# Antibody contacts on a PqqD family protein from Clostridiaceae

The surface covered by this antibody Fv combined helices, strands and loops of a PqqD family protein from Clostridiaceae, with acidic and basic side chains lying beside hydrophobic ones. All structures and binding effects described here were computed, and none was measured.

Target sequence: MEVFSMVRNVYKRNILYRIRKLDNRNILFGPSHCLELNELALLIWNNLNGENNTEYLINLIQSQYEEIDKETIEKDILDFIEGLADKNIINACV

Starting Fv: VH: QVQLKQSGPGLVQPSQSLSITCTVSGFLLNLYVIHWVRQSPGKGLEWLGVIYDDGDKDYNTPFTSRLSINKDNSKSQVFFKMNSLQSNDTAIYYCARTSLVLYTYLAYWGQGTLVTVSA VL: DILLTQSPVILSVSPGERVSFSCRASQSIYDDLHWYQQRTNGSPRLLIKYANRLVDGIPSRFSGSGSGTDFTLSINSVESEDIADYYCQQGDQLPYTFGAGTKLELK

Modelled complex:
């Protein structure tokens, strides 16, 4: 799978996964995984709604963190999204 | 271009304190977490603790009473301090970063700091 | 704490041979198992993340498999540059823990 195809993919949260706050931490709970989200990860999660492609998400994040090189943060965002997809925490939309 | 550079090696007397500075480049400390790991002949690779993007911390239980991790986001520096060193604290100490907070693997490692606690 | 048991302690092979490294967890860690290479005088280098995901820039001769408690790192054709120590690490819960390592050497 090429990087360019990943940035055009649209992903949607698996409804079996939800956010809970525990001791001021944001915890993503589901049947197979329990993951702590920082504020950047939570922002990405909230925008994985089946409507926006990955390129849109990268640009949204970049606009809020203009001091970060786009290529650097793009790699980290794509790795995060791929990790969620591999765990079936999000699903690619057809 | 992600780099973690650690302050140099130390010779420490028993019961003294260890201080290591991890200076990072290529990313912002307010967006990523930094883990600390040491490697010793007796216990191999051993996770010591983490400082989160928001400054919160978790320490491995044996070290909670003597370990302090702090950071200065504007200077891109993480400060590792451990008190009351003993001979079995001789190790190479590493700072390391994940790709993002959710990932539980250590993608980028500092060069390591050899710390020797003499008798 | 989750114990990771690596076997064997030493692998001695000829160039071009296939090798496998074993890592077993004391309880299920799902796919939260990561593999590192450490060459003499070097820092650990991440090879495989989440049991089977090859890290960008790592040669395709490396692969990983397993889930739950039983995990394997494989090199399908060993090269001389692969001489190193190999470690597994679980990320399922704090404290993160590492195996004791497997040394790869050439005959």
């Amino acid at each position: 799978m090429e990087v360019f195809s990943m940035v055009r993919n649209v992903y949607k949260r698996n409804i079996l996964y939800r956010i809970r706050k525990l001791d001021n931490r944001n915890i993503l709970f589901g049947p197979s995984h329990c993951l702590e989200l920082n504020e950047l990860a939570l922002l990405i999660w909230n925008n994985l709604n089946g409507e926006n492609n990955t390129e849109y998400l990268i640009n949204l994040i970049q606009s809020q963190y203009e001091e970060i090189d786009k290529e650097t943060i793009e790699k980290d965002i794509l790795d995060f999204i791929e990790g969620l997809a591999d765990k079936n925490i999000i699903n690619a939309c057809v | 271009q992600v780099q973690l550079k650690q302050s140099g090696p130390g010779l420490v007397q028993p019961s003294q304190s260890l201080s290591i500075t991890c200076t990072v480049s290529g990313f912002l400390l307010n967006l990523y977490v930094i883990h600390w790991v040491r490697q010793s002949p007796g216990k191999g690779l051993e996770w010591l603790g983490v400082i989160y993007d928001d400054g919160d911390k978790d320490y491995n239980t044996p070290f909670t009473s003597r370990l302090s991790i702090n950071k200065d986001n504007s200077k891109s520096q993480v400060f590792f301090k451990m008190n009351s060193l003993q001979s079995n604290d001789t190790a190479i100490y590493y700072c390391a970063r994940t790709s993002l907070v959710l990932y539980t693997y250590l993608a980028y490692w500092g060069q390591g700091t050899l710390v020797t606690v003499s008798a | 704490d989750i114990l990771l048991t690596q076997s064997p302690v030493i692998l001695s092979v000829s160039p071009g041979e296939r090798v496998s490294f074993s890592c077993r967890a004391s309880q299920s860690i799902y796919d939260d198992l990561h593999w590192y290479q450490q060459r003499t005088n070097g820092s650990p280098r991440l090879l495989i993340k989440y049991a089977n995901r090859l890290v960008d820039g790592i040669p395709s001769r490396f692969s990983g498999s397993g889930s739950g408690t039983d995990f394997t790192l494989s090199i399908n054709s060993v090269e001389s540059e692969d001489i190193a120590d190999y470690y597994c690490q679980q990320g399922d819960q704090l404290p993160y823990t590492f195996g004791a390592g497997t040394k790869l050497e050439l005959k």

Numbering is sequential along each chain. Antibody residues are marked heavy or light, and all others belong to the target. Each mutant was built from, and compared with, the working design, the best one up to that point.

## The heavy-chain loops

The first mutant had tyrosine in place of heavy Asp58 (CDR-H2), which had no steady target contact, and threonine in place of heavy Ser99 (CDR-H3), which grazed Asp76 and Asp79. It underperformed in silico, leaving the starting Fv as the working design. The complex could not be modelled reliably, so the cause remained unclear.

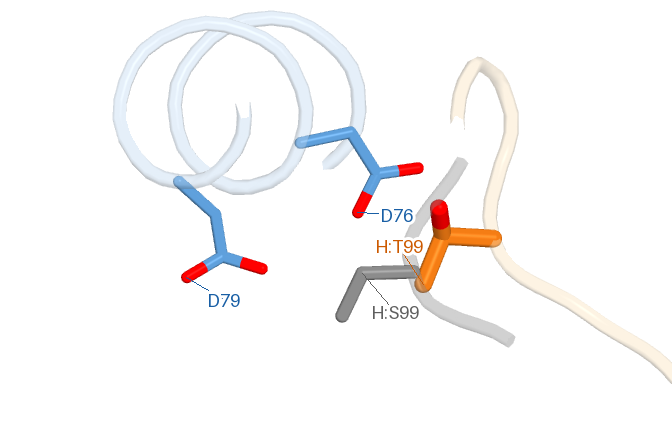
Threonine in place of heavy Ser99 near Asp76 and Asp79, with the old side chain gray, the new one orange and target residues blue. Here and below, any dashes link polar atoms that lie close in one sampled model; only those that persist from model to model count as bonds in the text.

Glutamine in place of heavy Phe27, proline in place of heavy Leu28 and arginine in place of heavy Asp58 came next. Of the old residues, only the leucine in CDR-H1 had steady contacts, with Glu67 and Ile68. This mutant was predicted to bind better and became the working design. The glutamine hydrogen-bonded to Asp69 and Thr72, the proline rested on Glu67, and the arginine lay near the like-charged Arg25. Heavy Leu100 gained packing on Ile68, while heavy Tyr32 and heavy Arg97 lost their bonds to Asp76. The loops may have settled differently, but no single change could be credited.

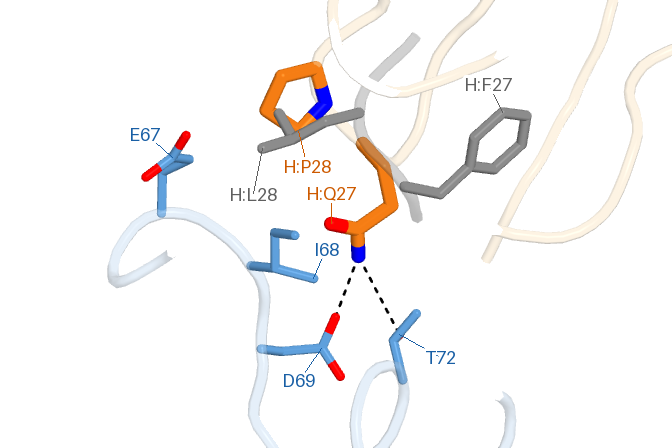
Glutamine in place of heavy Phe27 and proline in place of heavy Leu28, with Glu67, Ile68, Asp69 and Thr72.

Phenylalanine in place of heavy Gln27, the partner of Asp69 and Thr72, was combined with proline in place of heavy Leu102, which packed against Phe80, and alanine in place of the noncontacting light Val55. Predicted binding was about the same, and none was kept. The proline still met Phe80. The glutamine's hydrogen bonds vanished, perhaps offset by new contacts elsewhere, including one from heavy Tyr32 to Asp76.

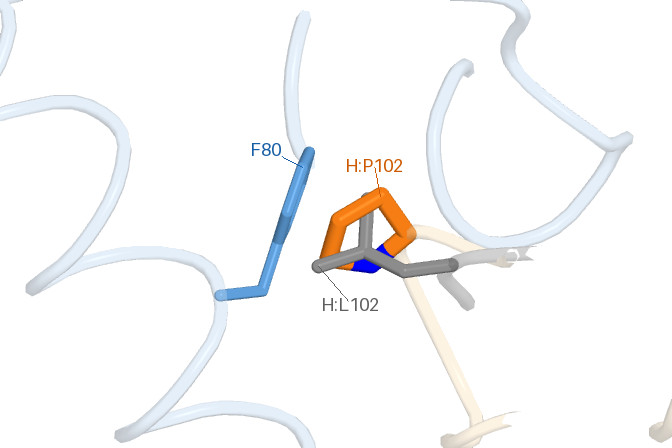
Proline in place of heavy Leu102, beside Phe80.

Asparagine in place of heavy Arg58, the neighbor of Arg25, was tested alone. The change was predicted to impair binding and was dropped. Asparagine made no steady contact. Despite the nearby positive charge, arginine's length and charge may have suited a site that also held Asp23.

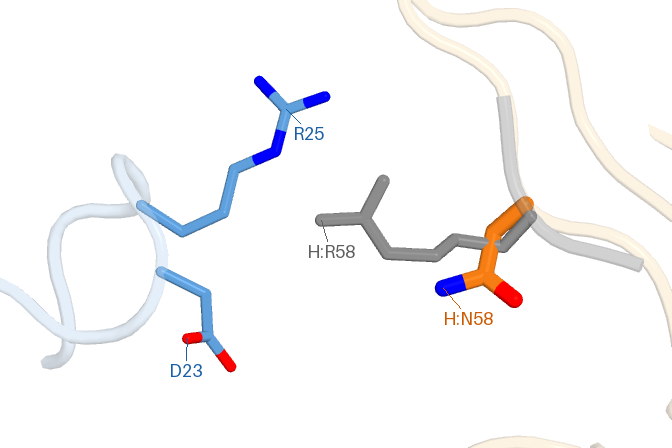
Asparagine in place of heavy Arg58, with Asp23 and Arg25.

Another mutant paired glutamate in place of heavy Asp53, which brushed Asn38, with threonine in place of heavy Ser99, which brushed Asp76. It outperformed the working design in silico, and both changes were carried forward. Glutamate, longer by a methylene, hydrogen-bonded to Asn38, while threonine's contact stayed marginal. The extra reach was a plausible explanation, although it was not tested separately.

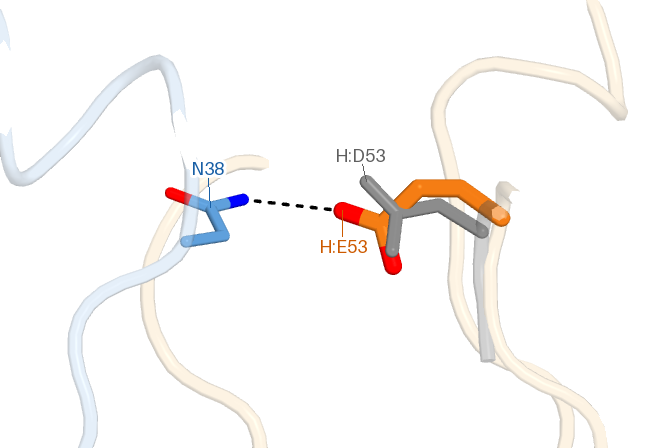
Glutamate in place of heavy Asp53, beside Asn38.

## The Phe80 patch and its borders

Lysine in place of heavy Asn30 accompanied tyrosine in place of both heavy Val101 and light Arg53. The asparagine had no steady partner, and the valine packed against Leu40, Ala41 and Phe80. The arginine formed salt bridges with Asp79 and Glu82 and bonded to the Asp79 backbone. Predicted binding was far worse, and the mutant was discarded. No dependable structure emerged, but crowding at the valine's site or loss of the charge pairing could have contributed.

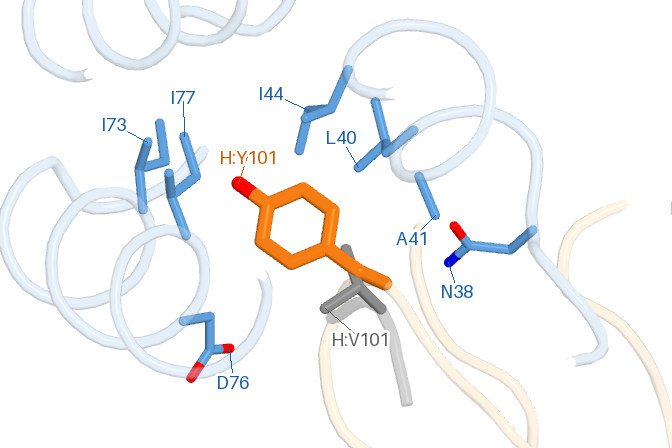
Tyrosine in place of heavy Val101, among Asn38, Leu40, Ala41, Ile44, Ile73, Asp76 and Ile77.

Valine in place of heavy Leu102, which lay on Phe80, was tried with isoleucine in place of light Tyr30, which lay on Ser32 and His33. The mutant performed comparably in silico and was not adopted. Valine only grazed Phe80, and isoleucine retained just His33. New hydrogen bonds, including heavy Tyr108 to Lys75, may have compensated.

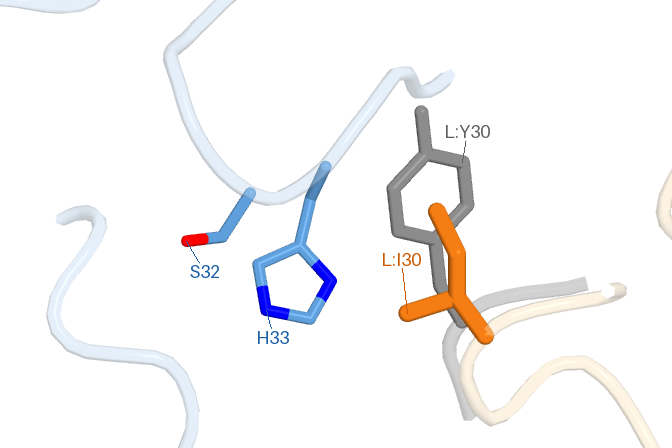
Isoleucine in place of light Tyr30, with Ser32 and His33.

Valine in place of heavy Leu102 then probed the Phe80 contact alone. Predicted binding hardly moved, and leucine stayed. The shorter side chain again barely reached the ring, suggesting that close packing here was dispensable.

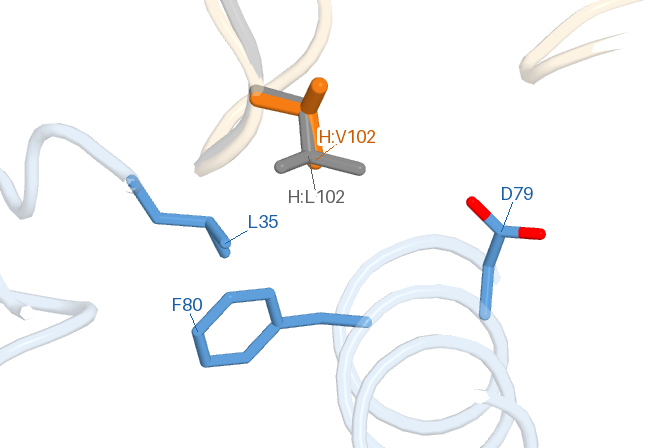
Valine in place of heavy Leu102, with Leu35, Asp79 and Phe80.

Serine in place of heavy Arg58, near Arg25, was joined by asparagine in place of heavy Leu102, on Phe80. This mutant was predicted to bind worse and was set aside. Neither new residue held a steady contact. Losing the arginine had already been unfavorable by itself, so any cost of a polar group beside Phe80 remained uncertain.

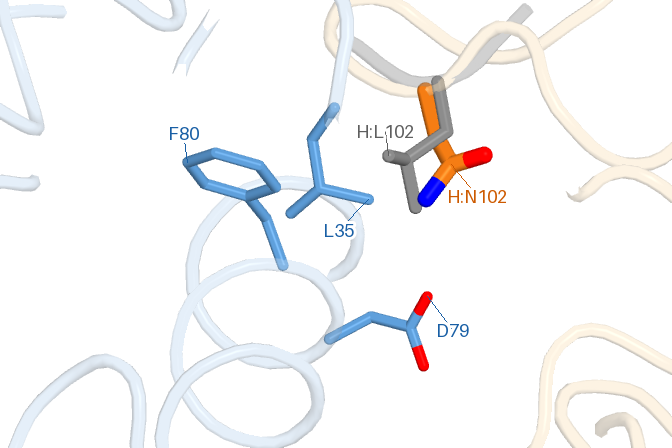
Asparagine in place of heavy Leu102, with Leu35, Asp79 and Phe80.

## The light-chain side and neighboring heavy-chain loops

Valine in place of heavy Pro28, which packed on Glu67, came with tryptophan in place of light Tyr50, which skimmed Leu35 and Lys87. The pair left predicted binding essentially level and was not retained. Valine kept the Glu67 contact. Tryptophan packed against Leu35, Gly83 and Lys87, with a backbone hydrogen bond to the lysine. Heavy Glu53 lost its bond to Asn38, however, possibly cancelling any benefit.

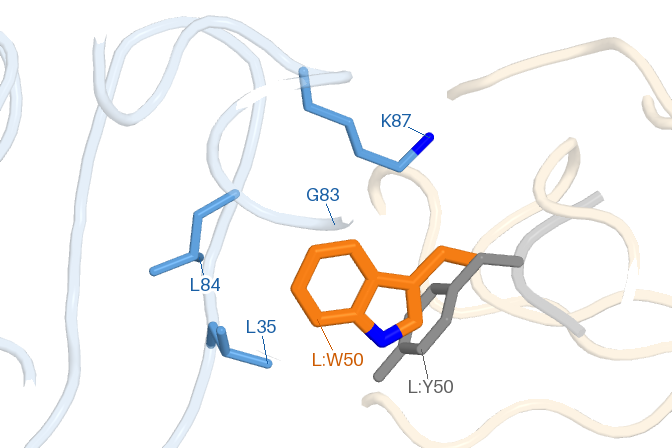
Tryptophan in place of light Tyr50, with Leu35, Gly83, Leu84 and Lys87.

The next mutant carried phenylalanine in place of heavy Tyr105, which hydrogen-bonded to Asp79, and threonine in place of light Arg53, which paired with Asp79 and Glu82. It underperformed in silico and was dropped. Phenylalanine, lacking the hydroxyl, lost contact, and threonine scarcely reached Asp79. These acidic residues probably benefited from donors and positive charge, though the two losses could not be separated.

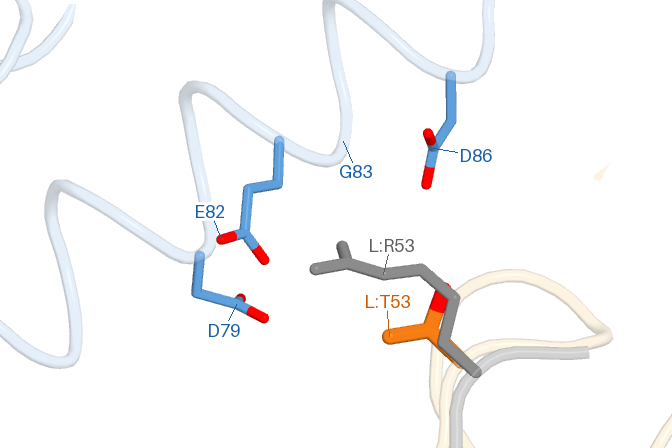
Threonine in place of light Arg53, with Asp79, Glu82, Gly83 and Asp86.

Threonine in place of the noncontacting heavy Lys57 was combined with valine in place of heavy Leu102, on Phe80, and isoleucine in place of light Tyr30, on Ser32 and His33. No clear difference in binding was predicted, and the working design stood. Threonine found no partner, while the other two showed the same reduced, apparently tolerable packing as before.

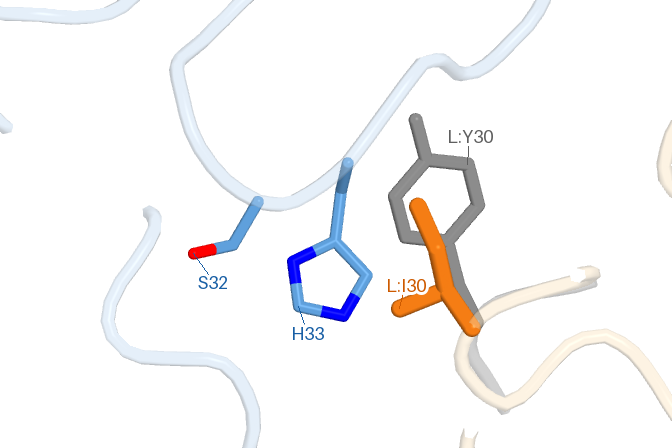
Isoleucine in place of light Tyr30, near Ser32 and His33.

Threonine in place of heavy Lys57, which had no steady target partner, was also examined singly. It was neutral in silico and was not kept. Threonine likewise made no contact, consistent with a position outside the interface.

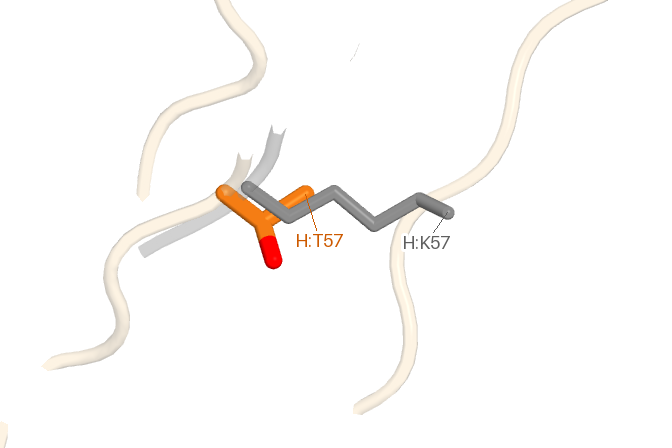
Threonine in place of heavy Lys57, with no target residue close enough to draw.

Tryptophan in place of heavy Tyr52, which packed against Arg25, was paired with histidine in place of light Asp31, which packed on Lys87 and formed a salt bridge with it. The mutant was predicted to bind far worse and was discarded. Tryptophan still rested on Arg25, but histidine lost Lys87. The broken charge pair was the likelier cause, although the larger ring could not be excluded.

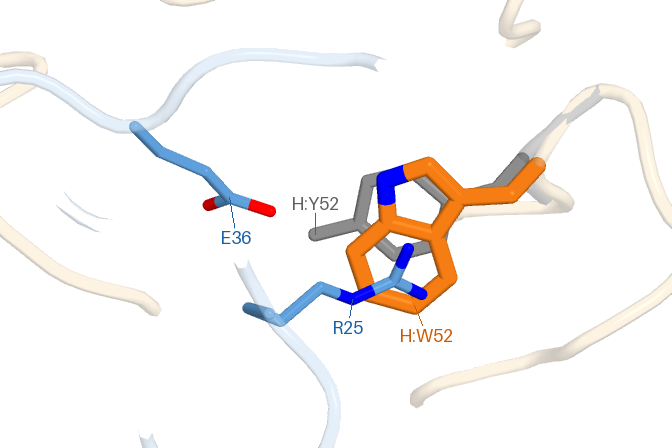
Tryptophan in place of heavy Tyr52, with Arg25 and Glu36.

## CDR-H3 and the interface periphery

Glycine in place of heavy Thr98 altered a CDR-H3 residue with no steady target contact. This change was predicted to improve binding and entered the working design. Glycine made no contact either, but heavy Tyr103 gained hydrogen bonds to Glu36 and the Asn38 backbone, and heavy Glu53 packed against Asn38. Removing the branched side chain may have let the loop settle more favorably.

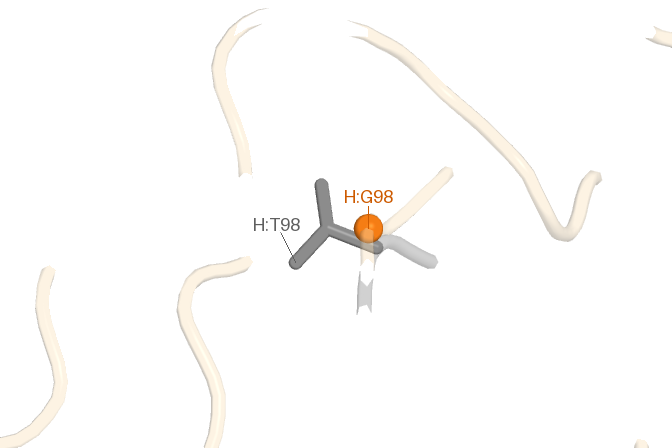
Glycine in place of heavy Thr98, with no target residue within drawing range.

Threonine in place of heavy Lys57, still without a target partner, was revisited in this background. Predicted binding was again similar, so lysine remained. Threonine also stayed clear of the target.

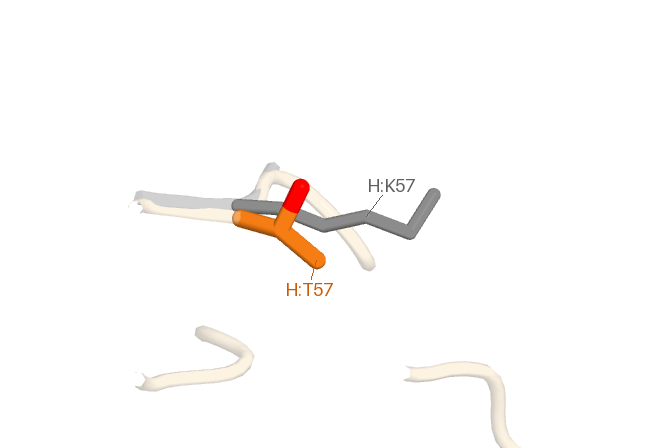
Threonine in place of heavy Lys57, with no target residue near enough to show.

Isoleucine in place of light Tyr30, which covered Ser32 and His33, was tested by itself. The mutant roughly matched the working design in silico and was not adopted. Isoleucine touched only His33, and heavy Tyr103 lost its bond to the Asn38 backbone. Neither loss appeared to matter much.

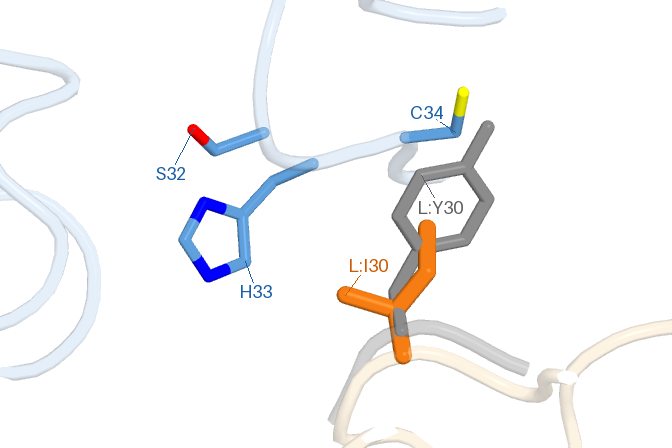
Isoleucine in place of light Tyr30, with Ser32, His33 and Cys34.

## The interface as a whole

The best design carried heavy Gln27, Pro28, Glu53, Arg58, Gly98 and Thr99, with an unchanged light chain. It was predicted to bind far better than the starting Fv, and its interface was modelled with confidence.

Best design: VH: QVQLKQSGPGLVQPSQSLSITCTVSGQPLNLYVIHWVRQSPGKGLEWLGVIYEDGDKRYNTPFTSRLSINKDNSKSQVFFKMNSLQSNDTAIYYCARGTLVLYTYLAYWGQGTLVTVSA VL: DILLTQSPVILSVSPGERVSFSCRASQSIYDDLHWYQQRTNGSPRLLIKYANRLVDGIPSRFSGSGSGTDFTLSINSVESEDIADYYCQQGDQLPYTFGAGTKLELK

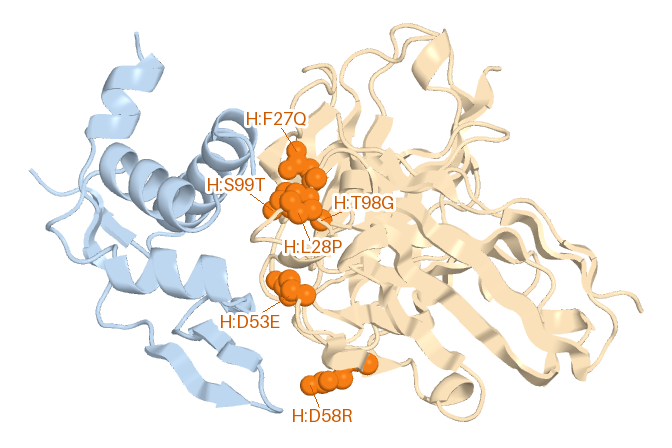
The final complex, with the target pale blue, the antibody pale orange and side chains differing from the start as orange spheres.

The predictions favored an aliphatic CDR-H3 center, with heavy Leu100 on Leu40, Ile68, Ile73 and Asp76, and heavy Val101 on Leu40, Ala41 and Phe80. Glycine was preferred at heavy position 98, and heavy Tyr103 and heavy Glu53 supplied hydrogen bonds around Glu36 and Asn38. Around this center, the favored design matched charges. Light Lys49 and light Arg53 met the acidic stretch at Asp79 and Glu82, light Asp31 met Lys87, and heavy Arg58 formed a salt bridge with Asp23 in the final model.

Heavy positions 57 and 102 and light position 30 tolerated smaller side chains, and extra aromatic packing at light position 50 brought no evident gain. The predictions argued against a short neutral residue at heavy position 58. On the weaker evidence of combined changes, they also disfavored removing the charge of light Asp31 or light Arg53, losing the hydroxyl of heavy Tyr105, and adding bulk at heavy position 52 or 101.